Edits to a nanobody against the ribonuclease P protein component

The target is the ribonuclease P protein component of an unclassified Oleiphilus: MTETSDKTFPKSIRLLNAKDYSEVFSSVDIKISTQFFLCLARKRHDTNPRLGIIVAKKNVRLAVNRNRVKRLLRESFRHHKQDIPSYDIVLLAKHSSNQAEAEKISKELQYVWRKLKQKAKS

The starting nanobody, numbered sequentially along its chain, is the first template: QVQLQESGGGLVQAGGSLRLSCVASGRTSGLQLMVWFRQAPGKERKFVAAILLDFTVYAESVKGRFTISRDNAKNTVHLQMNSLKPEDTAVYYCHSYDFDIDEDYWGKGTQVTVSS

Folding the sequences together gives this model.
Amino acid sequence: MTETSDKTFPKSIRLLNAKDYSEVFSSVDIKISTQFFLCLARKRHDTNPRLGIIVAKKNVRLAVNRNRVKRLLRESFRHHKQDIPSYDIVLLAKHSSNQAEAEKISKELQYVWRKLKQKAKS
Amino acid sequence: QVQLQESGGGLVQAGGSLRLSCVASGRTSGLQLMVWFRQAPGKERKFVAAILLDFTVYAESVKGRFTISRDNAKNTVHLQMNSLKPEDTAVYYCHSYDFDIDEDYWGKGTQVTVSS
Repeated sequence: MTETSDKTFPKSIRLLNAKDYSEVFSSVDIKISTQFFLCLARKRHDTNPRLGIIVAKKNVRLAVNRNRVKRLLRESFRHHKQDIPSYDIVLLAKHSSNQAEAEKISKELQYVWRKLKQKAKS
Repeated sequence: QVQLQESGGGLVQAGGSLRLSCVASGRTSGLQLMVWFRQAPGKERKFVAAILLDFTVYAESVKGRFTISRDNAKNTVHLQMNSLKPEDTAVYYCHSYDFDIDEDYWGKGTQVTVSS
């Protein structure tokens, strides 16, 4: 099995360190809770959104499932980036995302991006 | 509906320790993010630490000295403050919000005063 490059999620669109996360938590502009995710977002003054992903062992026990949830999140973010407003976004996977079907996760992520866009205009 | 009550503040000498608690009561089912802020007189409120479920984050100025923790069973969050400095003097506020009804809650604050 050959590992594929993960260059589709470059550093420029990621929250990289504790400081990036604390900036979001210090001034949360948008909050969204769904069946599978908690979403917190803070407005950026840049042109691109950034994403920080939290998938804890406590919520998603098996590493293969954590990696799968992370991959689905990254793919959805990348595919919808043009429609996602310029926010620093923290997405935390809830326990209910454990072994959830990919199609359900993808639909819920589309809802999250739409809701973000909606709340960003107000 | 939800009340946040801070406790544990007081006067302490530099180098000392205090342990703050924030107890949430009422309908606490949607409270998953708990944040500590502090505000010195005439200054803007500043982030200190947060806990989102079990994920923790700290301001640079308190890393290594402060520890945030959660007692899941009691809807209580603690802030252990060690190696206190005069610049830590502030009113400390507990903040959270209910994701289910999209409402924010603030405690009324607890004074921490660090003397040299």

All structures and outcomes described here are computed predictions rather than measurements.

The first variant changes binder leucine 52 to tryptophan and valine 57 to glutamine, both in CDR2. Leu52 touches target Phe25, Leu38, Leu40 and Leu92, and Val57 touches target Tyr21, Ser22 and Phe25. Predicted affinity turns out far lower. No reliable pose emerges; extra bulk, extra polarity or both may disturb this largely hydrophobic patch.

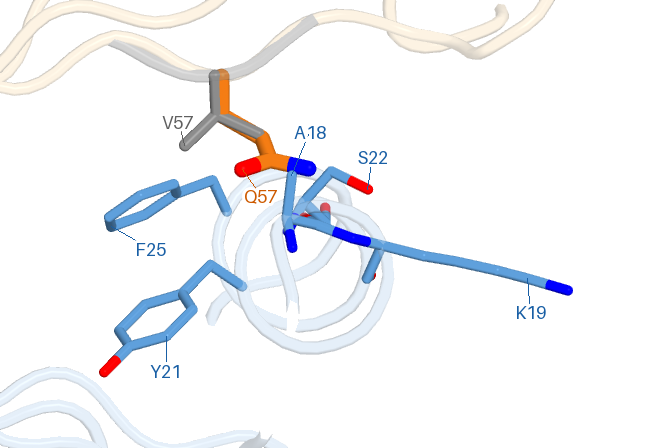
Valine 57 (gray) to glutamine (orange), overlaid on the template's pose, near target Tyr21, Ser22 and Phe25 (blue). Each close-up shows one of several predicted models, with close polar atoms joined by dashes; the discussion ignores those that don't recur across predictions.

Binder leucine 52 to isoleucine is paired with phenylalanine 55 to lysine, replacing a CDR2 ring that lies against target Tyr21, Phe25 and Ile54. The modelled interface is plausibly far less stable. The binder again cannot be placed with confidence. A charge among nonpolar residues is a likely cost, although isoleucine's branching may contribute.

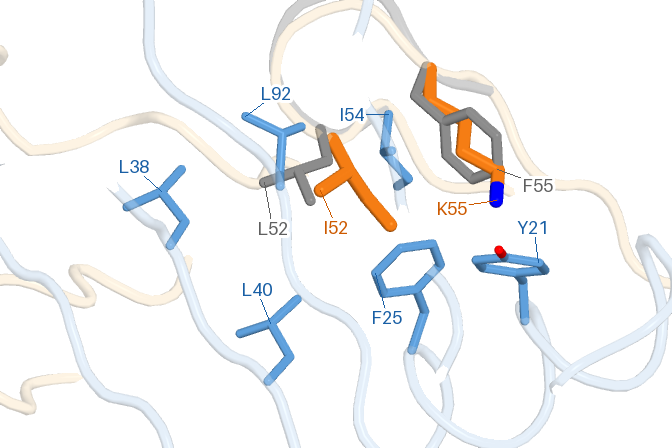
Leucine 52 to isoleucine and phenylalanine 55 to lysine, overlaid on the template's pose, near target Tyr21, Phe25 and Leu40.

Binder tyrosine 58 to phenylalanine, in CDR2, accompanies aspartate 104 to phenylalanine, in CDR3. Tyr58 grazes target Ser22, and Asp104 forms a salt bridge with target Lys31. Predicted recognition is far poorer than in the template. Phe104 trades the bridge for contact with target Ser27 and Val28, while framework Phe47 leaves target Phe25 and Ser26, suggesting that the new contact costs packing elsewhere.

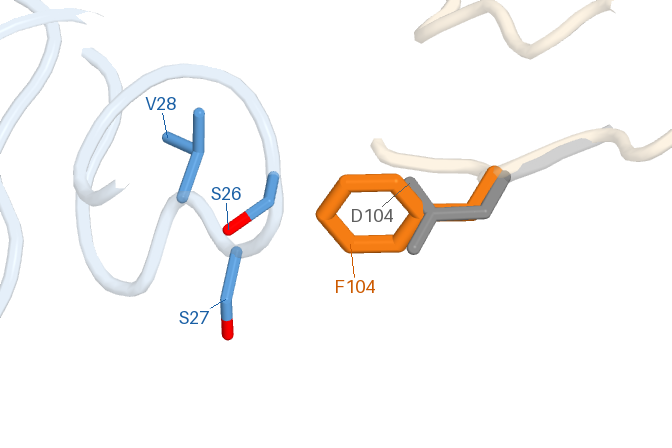
Aspartate 104 to phenylalanine near target Ser27 and Val28, with the template overlaid on the new pose.

Binder glutamine 32 to arginine, in CDR1, is combined with leucine 52 to phenylalanine. Both original residues touch target Leu38. The variant is predicted to bind far less tightly. No dependable pose is found, so crowding by the ring and repulsion from nearby target lysines remain conjectures.

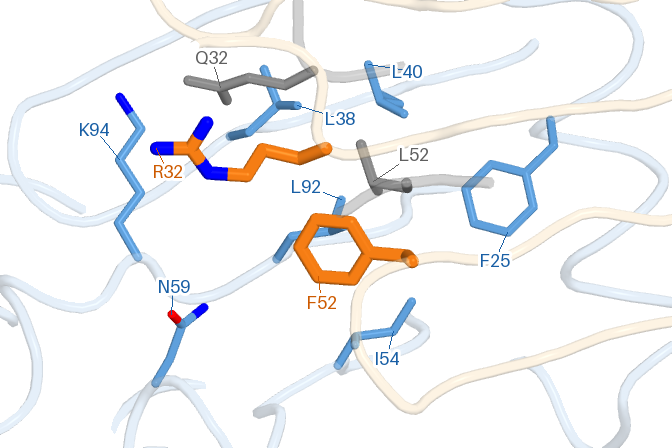
Glutamine 32 to arginine and leucine 52 to phenylalanine near target Phe25, Leu38 and Lys94.

Binder phenylalanine 99 to aspartate replaces a CDR3 ring spanning target Lys31, Ile32, Ser33, Leu38 and Leu40. Computed affinity turns out far lower. Asp99 hydrogen-bonds to target Ser33 and forms a salt bridge with target Lys94, but these apparently cannot repay the lost nonpolar cover over the strands.

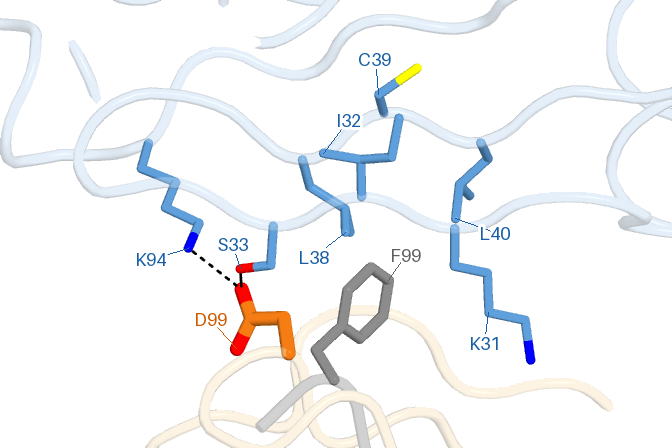
Phenylalanine 99 to aspartate near target Ser33, Leu38 and Lys94.

Binder tyrosine 97 to tryptophan enlarges a CDR3 ring resting on target Lys31. The modelled interface is plausibly about as stable as before, and the template is kept. Trp97 rests on the same lysine, which loses its salt bridge to binder Asp104; the larger ring seems to offer no net benefit.

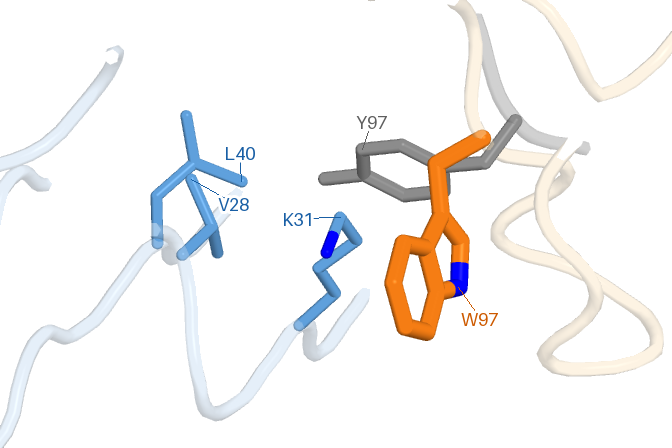
Tyrosine 97 to tryptophan near target Val28, Lys31 and Leu40.

Binder leucine 33 to tyrosine, in CDR1, comes with leucine 53 to alanine, in CDR2. Leu33 touches target Phe25 and Leu40, and Leu53 touches target Leu92. Predicted recognition about equals that of the template, which stays. Tyr33 lies against target Lys31 and Leu40, and Ala53 still reaches Leu92, suggesting some freedom of size at both positions.

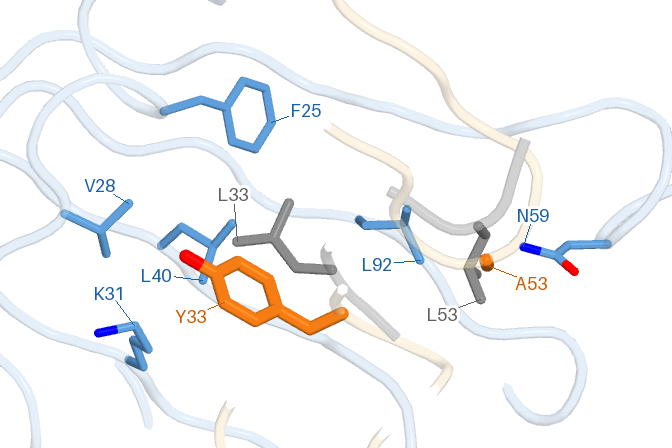
Leucine 33 to tyrosine and leucine 53 to alanine near target Lys31, Leu40 and Leu92.

Binder glutamate 103 to glycine removes a CDR3 side chain with no lasting target contact. The variant is predicted to bind more tightly and becomes the template. Gly103 only brushes target Lys31, binder Val57 exchanges target Tyr21 for Ala18, and binder Asp104 loses its salt bridge. These contacts do not explain the gain; glycine may let the loop settle more comfortably.

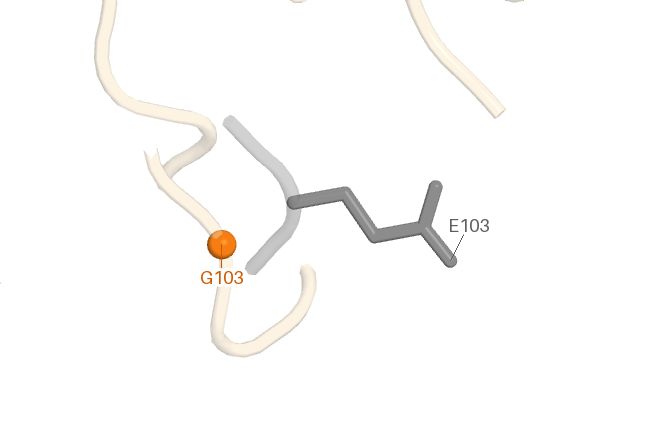
Glutamate 103 to glycine, with no target residue close enough to draw.

Binder tyrosine 97 to glutamine is joined by aspartate 104 to glutamate. Tyr97 now touches target Val28 and Lys31 and hydrogen-bonds to the Val28 backbone, while Asp104 has no stable partner on the target. Predicted affinity turns out higher, and both edits enter the template. Gln97 keeps both neighbours and hydrogen-bonds to Lys31, while Glu104 stays unengaged. The amide may suit the lysine, though neither edit is tested alone.

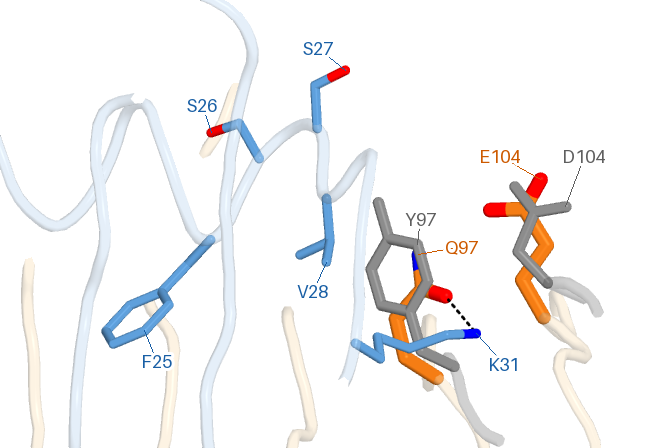
Tyrosine 97 to glutamine and aspartate 104 to glutamate near target Val28 and Lys31.

Binder glutamine 97 to tyrosine is paired with phenylalanine 99 to aspartate. Both outgoing residues touch target Lys31, and Phe99 also covers target Ser33, Leu38 and Leu40. The modelled interface is plausibly far less stable. Tyr97 retains only target Val28, and Asp99 hardly reaches the strands, consistent with the earlier cost of this aspartate alone.

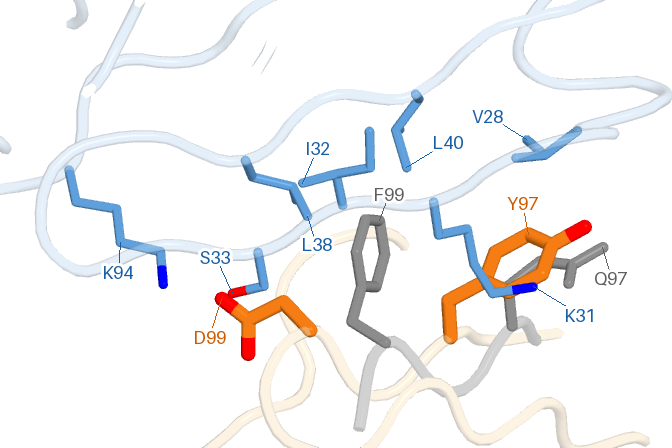
Glutamine 97 to tyrosine and phenylalanine 99 to aspartate near target Val28, Lys31 and Leu38.

Binder methionine 34 to aspartate, in CDR1, accompanies leucine 53 to valine. Met34 makes no persistent target contact, while Leu53 now touches target Leu38 and Leu92. Predicted recognition improves, and both edits are carried forward. Val53 meets target Ala56, Lys58 and Leu92, and binder Leu31 gains target Leu38 and Lys94, although some other contacts lapse. This repacking may underlie the gain, but Asp34, still off the interface, could act indirectly.

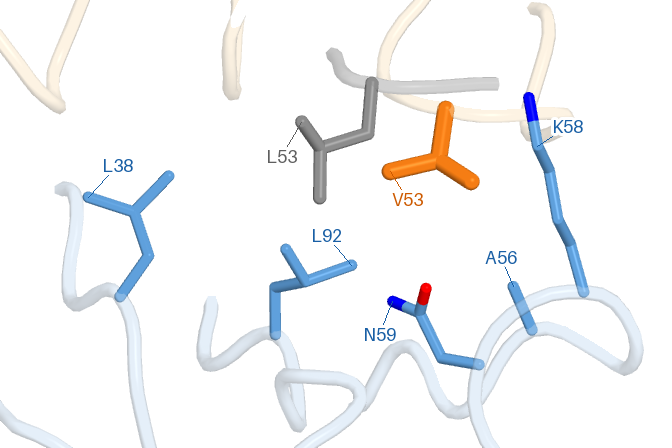
Leucine 53 to valine near target Ala56, Lys58 and Leu92.

Binder valine 35 to alanine, in CDR1, is combined with valine 57 to isoleucine. Val35 grazes target Phe25, and Val57 touches target Ala18, Ser22 and Phe25. The variant is predicted to bind far less tightly. Ala35 falls out of contact, Ile57 exchanges target Ser22 for Tyr21, and binder Ala50 leaves Phe25. The fit around this target ring appears sensitive to side-chain volume.

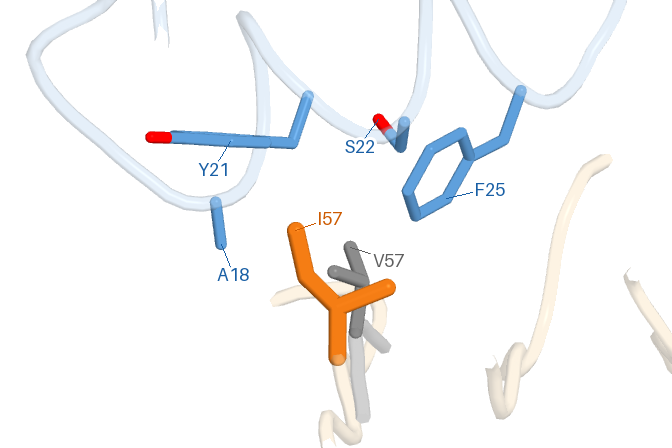
Valine 57 to isoleucine near target Ala18, Tyr21 and Phe25.

Binder alanine 50 to isoleucine enlarges a CDR2 residue sitting against target Phe25. Computed affinity turns out far lower. Ile50 additionally reaches target Ser22, and binder Asp54 gains hydrogen bonds to the target backbone, but framework Phe37 and Phe47 both lose target Ser26. The bulk probably props the framework away from the helix.

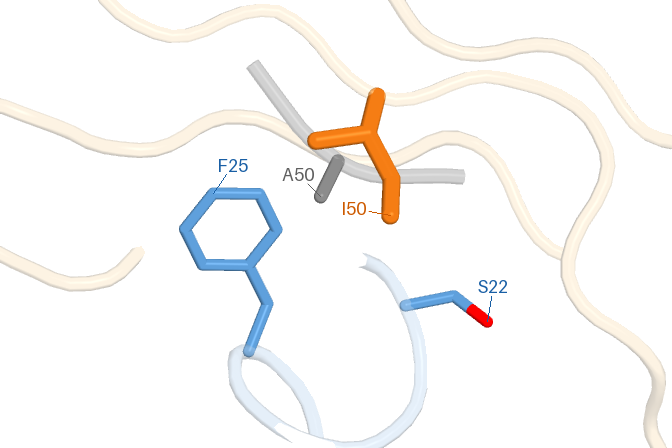
Alanine 50 to isoleucine near target Ser22 and Phe25.

Binder valine 35 to tyrosine comes with phenylalanine 99 to glutamine. Val35 skims target Phe25, and Phe99 covers target Lys31, Leu38 and Leu40. The modelled interface is plausibly far less stable. Tyr35 lies against Phe25 and hydrogen-bonds to its backbone, while Gln99 gains a backbone hydrogen bond with target Ser33 but loses Lys31 and Leu40. Polar contacts again seem a poor substitute for the ring.

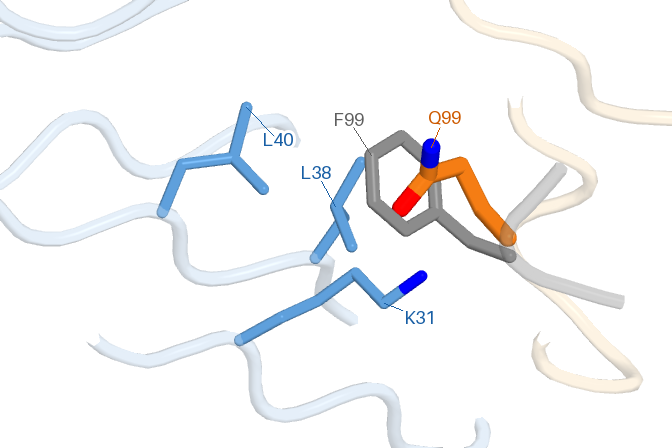
Phenylalanine 99 to glutamine near target Lys31, Leu38 and Leu40.

Binder leucine 31 to glutamine, in CDR1, is joined by glutamine 97 to arginine. Leu31 touches target Leu38, Leu92 and Lys94, while Gln97 now only brushes target Val28 and Lys31. Predicted recognition is poorer than in the template. Gln31 disengages, and Arg97 presses against Val28 and Lys31, the latter losing a salt bridge to binder Asp102. Lost hydrophobic contact and neighbouring positive charges could each contribute.

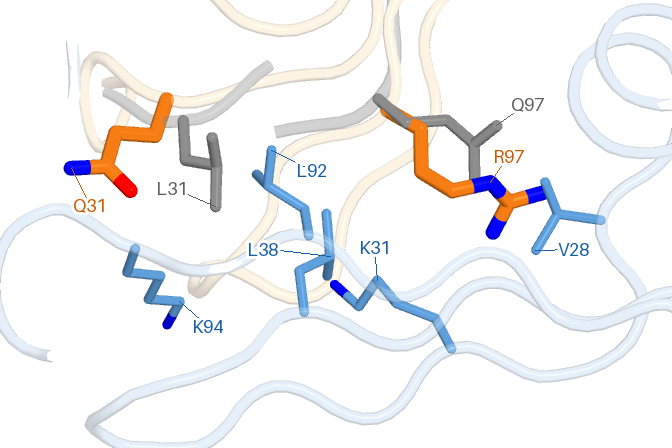
Leucine 31 to glutamine and glutamine 97 to arginine near target Lys31, Leu38 and Leu92.

Binder tyrosine 58 to valine shrinks a residue that now grazes target Ala18. The variant is predicted to bind about as tightly as the template, which is retained. Val58 makes the same marginal contact, so the ring probably contributes little.

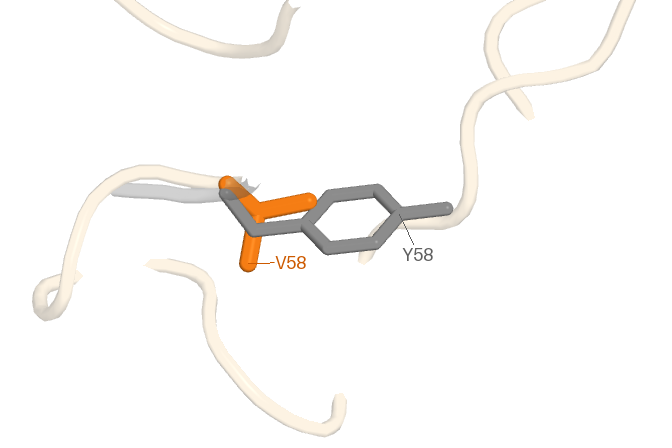
Tyrosine 58 to valine, with no target residue close enough to draw.

Binder leucine 33 to valine is paired with phenylalanine 99 to glutamine. Leu33 touches target Phe25, and Phe99 covers target Lys31, Leu38 and Leu40. Predicted affinity turns out far lower. Val33 keeps Phe25 and adds Leu40, while Gln99 hydrogen-bonds to target Ser33 and Lys94, and binder Asp102 loses its salt bridge. Given the other variants at position 99, the missing ring is the likelier cause.

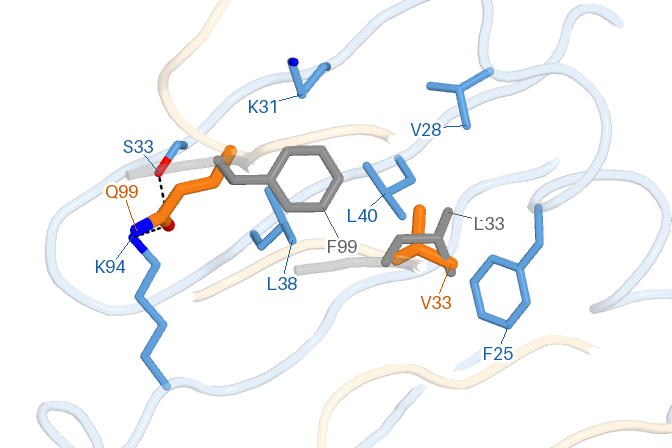
Leucine 33 to valine and phenylalanine 99 to glutamine near target Phe25, Ser33 and Lys94.

Binder alanine 50 to leucine accompanies phenylalanine 99 to isoleucine. Ala50 meets target Phe25, and Phe99 lies across target Lys31, Leu38 and Leu40. The modelled interface is plausibly far less stable. The binder shifts, bringing Ile99 to target Leu38, Leu92 and Lys94, and CDR1 to target Lys58 and Asn59. Hydrophobic character alone apparently does not preserve the fit.

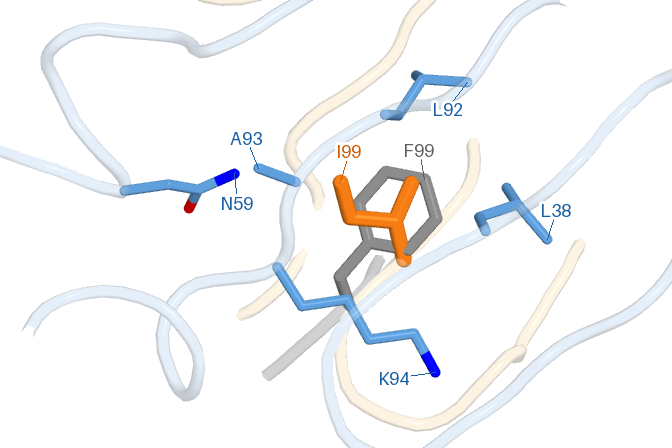
Phenylalanine 99 to isoleucine near target Leu38, Leu92 and Lys94, with the template overlaid on the new pose.

The best design carries methionine 34 to aspartate, leucine 53 to valine, tyrosine 97 to glutamine, glutamate 103 to glycine and aspartate 104 to glutamate. It has a confidently modelled interface and is predicted to bind far better than the starting nanobody: QVQLQESGGGLVQAGGSLRLSCVASGRTSGLQLDVWFRQAPGKERKFVAAILVDFTVYAESVKGRFTISRDNAKNTVHLQMNSLKPEDTAVYYCHSQDFDIDGEYWGKGTQVTVSS

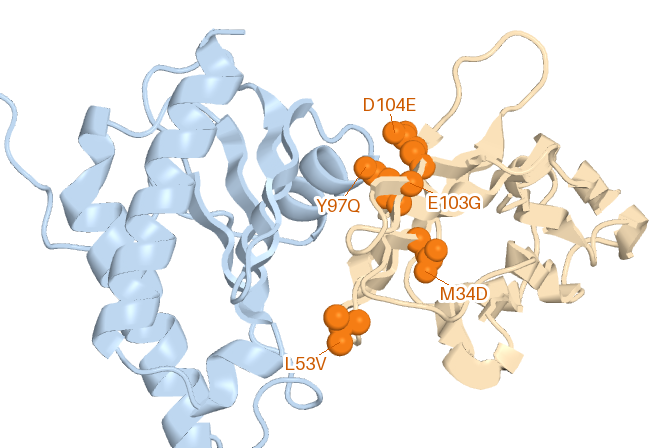
The whole final complex, with the target pale blue, the binder pale orange and the changed side chains as orange spheres.

The predictions favor a closely fitted nonpolar surface around target Phe25, formed by binder Leu33, Ala50, Leu52, Phe55 and Val57, with framework Phe37 and Phe47 against target Ser26. On the strands, they favor binder Phe99 over target Lys31, Leu38 and Leu40, and aliphatic residues at binder positions 31 and 53 beside target Leu92. Near target Lys31, the preferred CDR3 has Gln97, Gly103 and a salt bridge from Asp102. Binder positions 33, 53 and 58 tolerate some variation. The predictions disfavor added bulk at position 50 and loss of the ring at 99, even in exchange for hydrogen bonds or a salt bridge. Replacing binder Leu31, Val35, Leu52, Phe55 or Val57 also looks costly, although that evidence comes only from paired edits.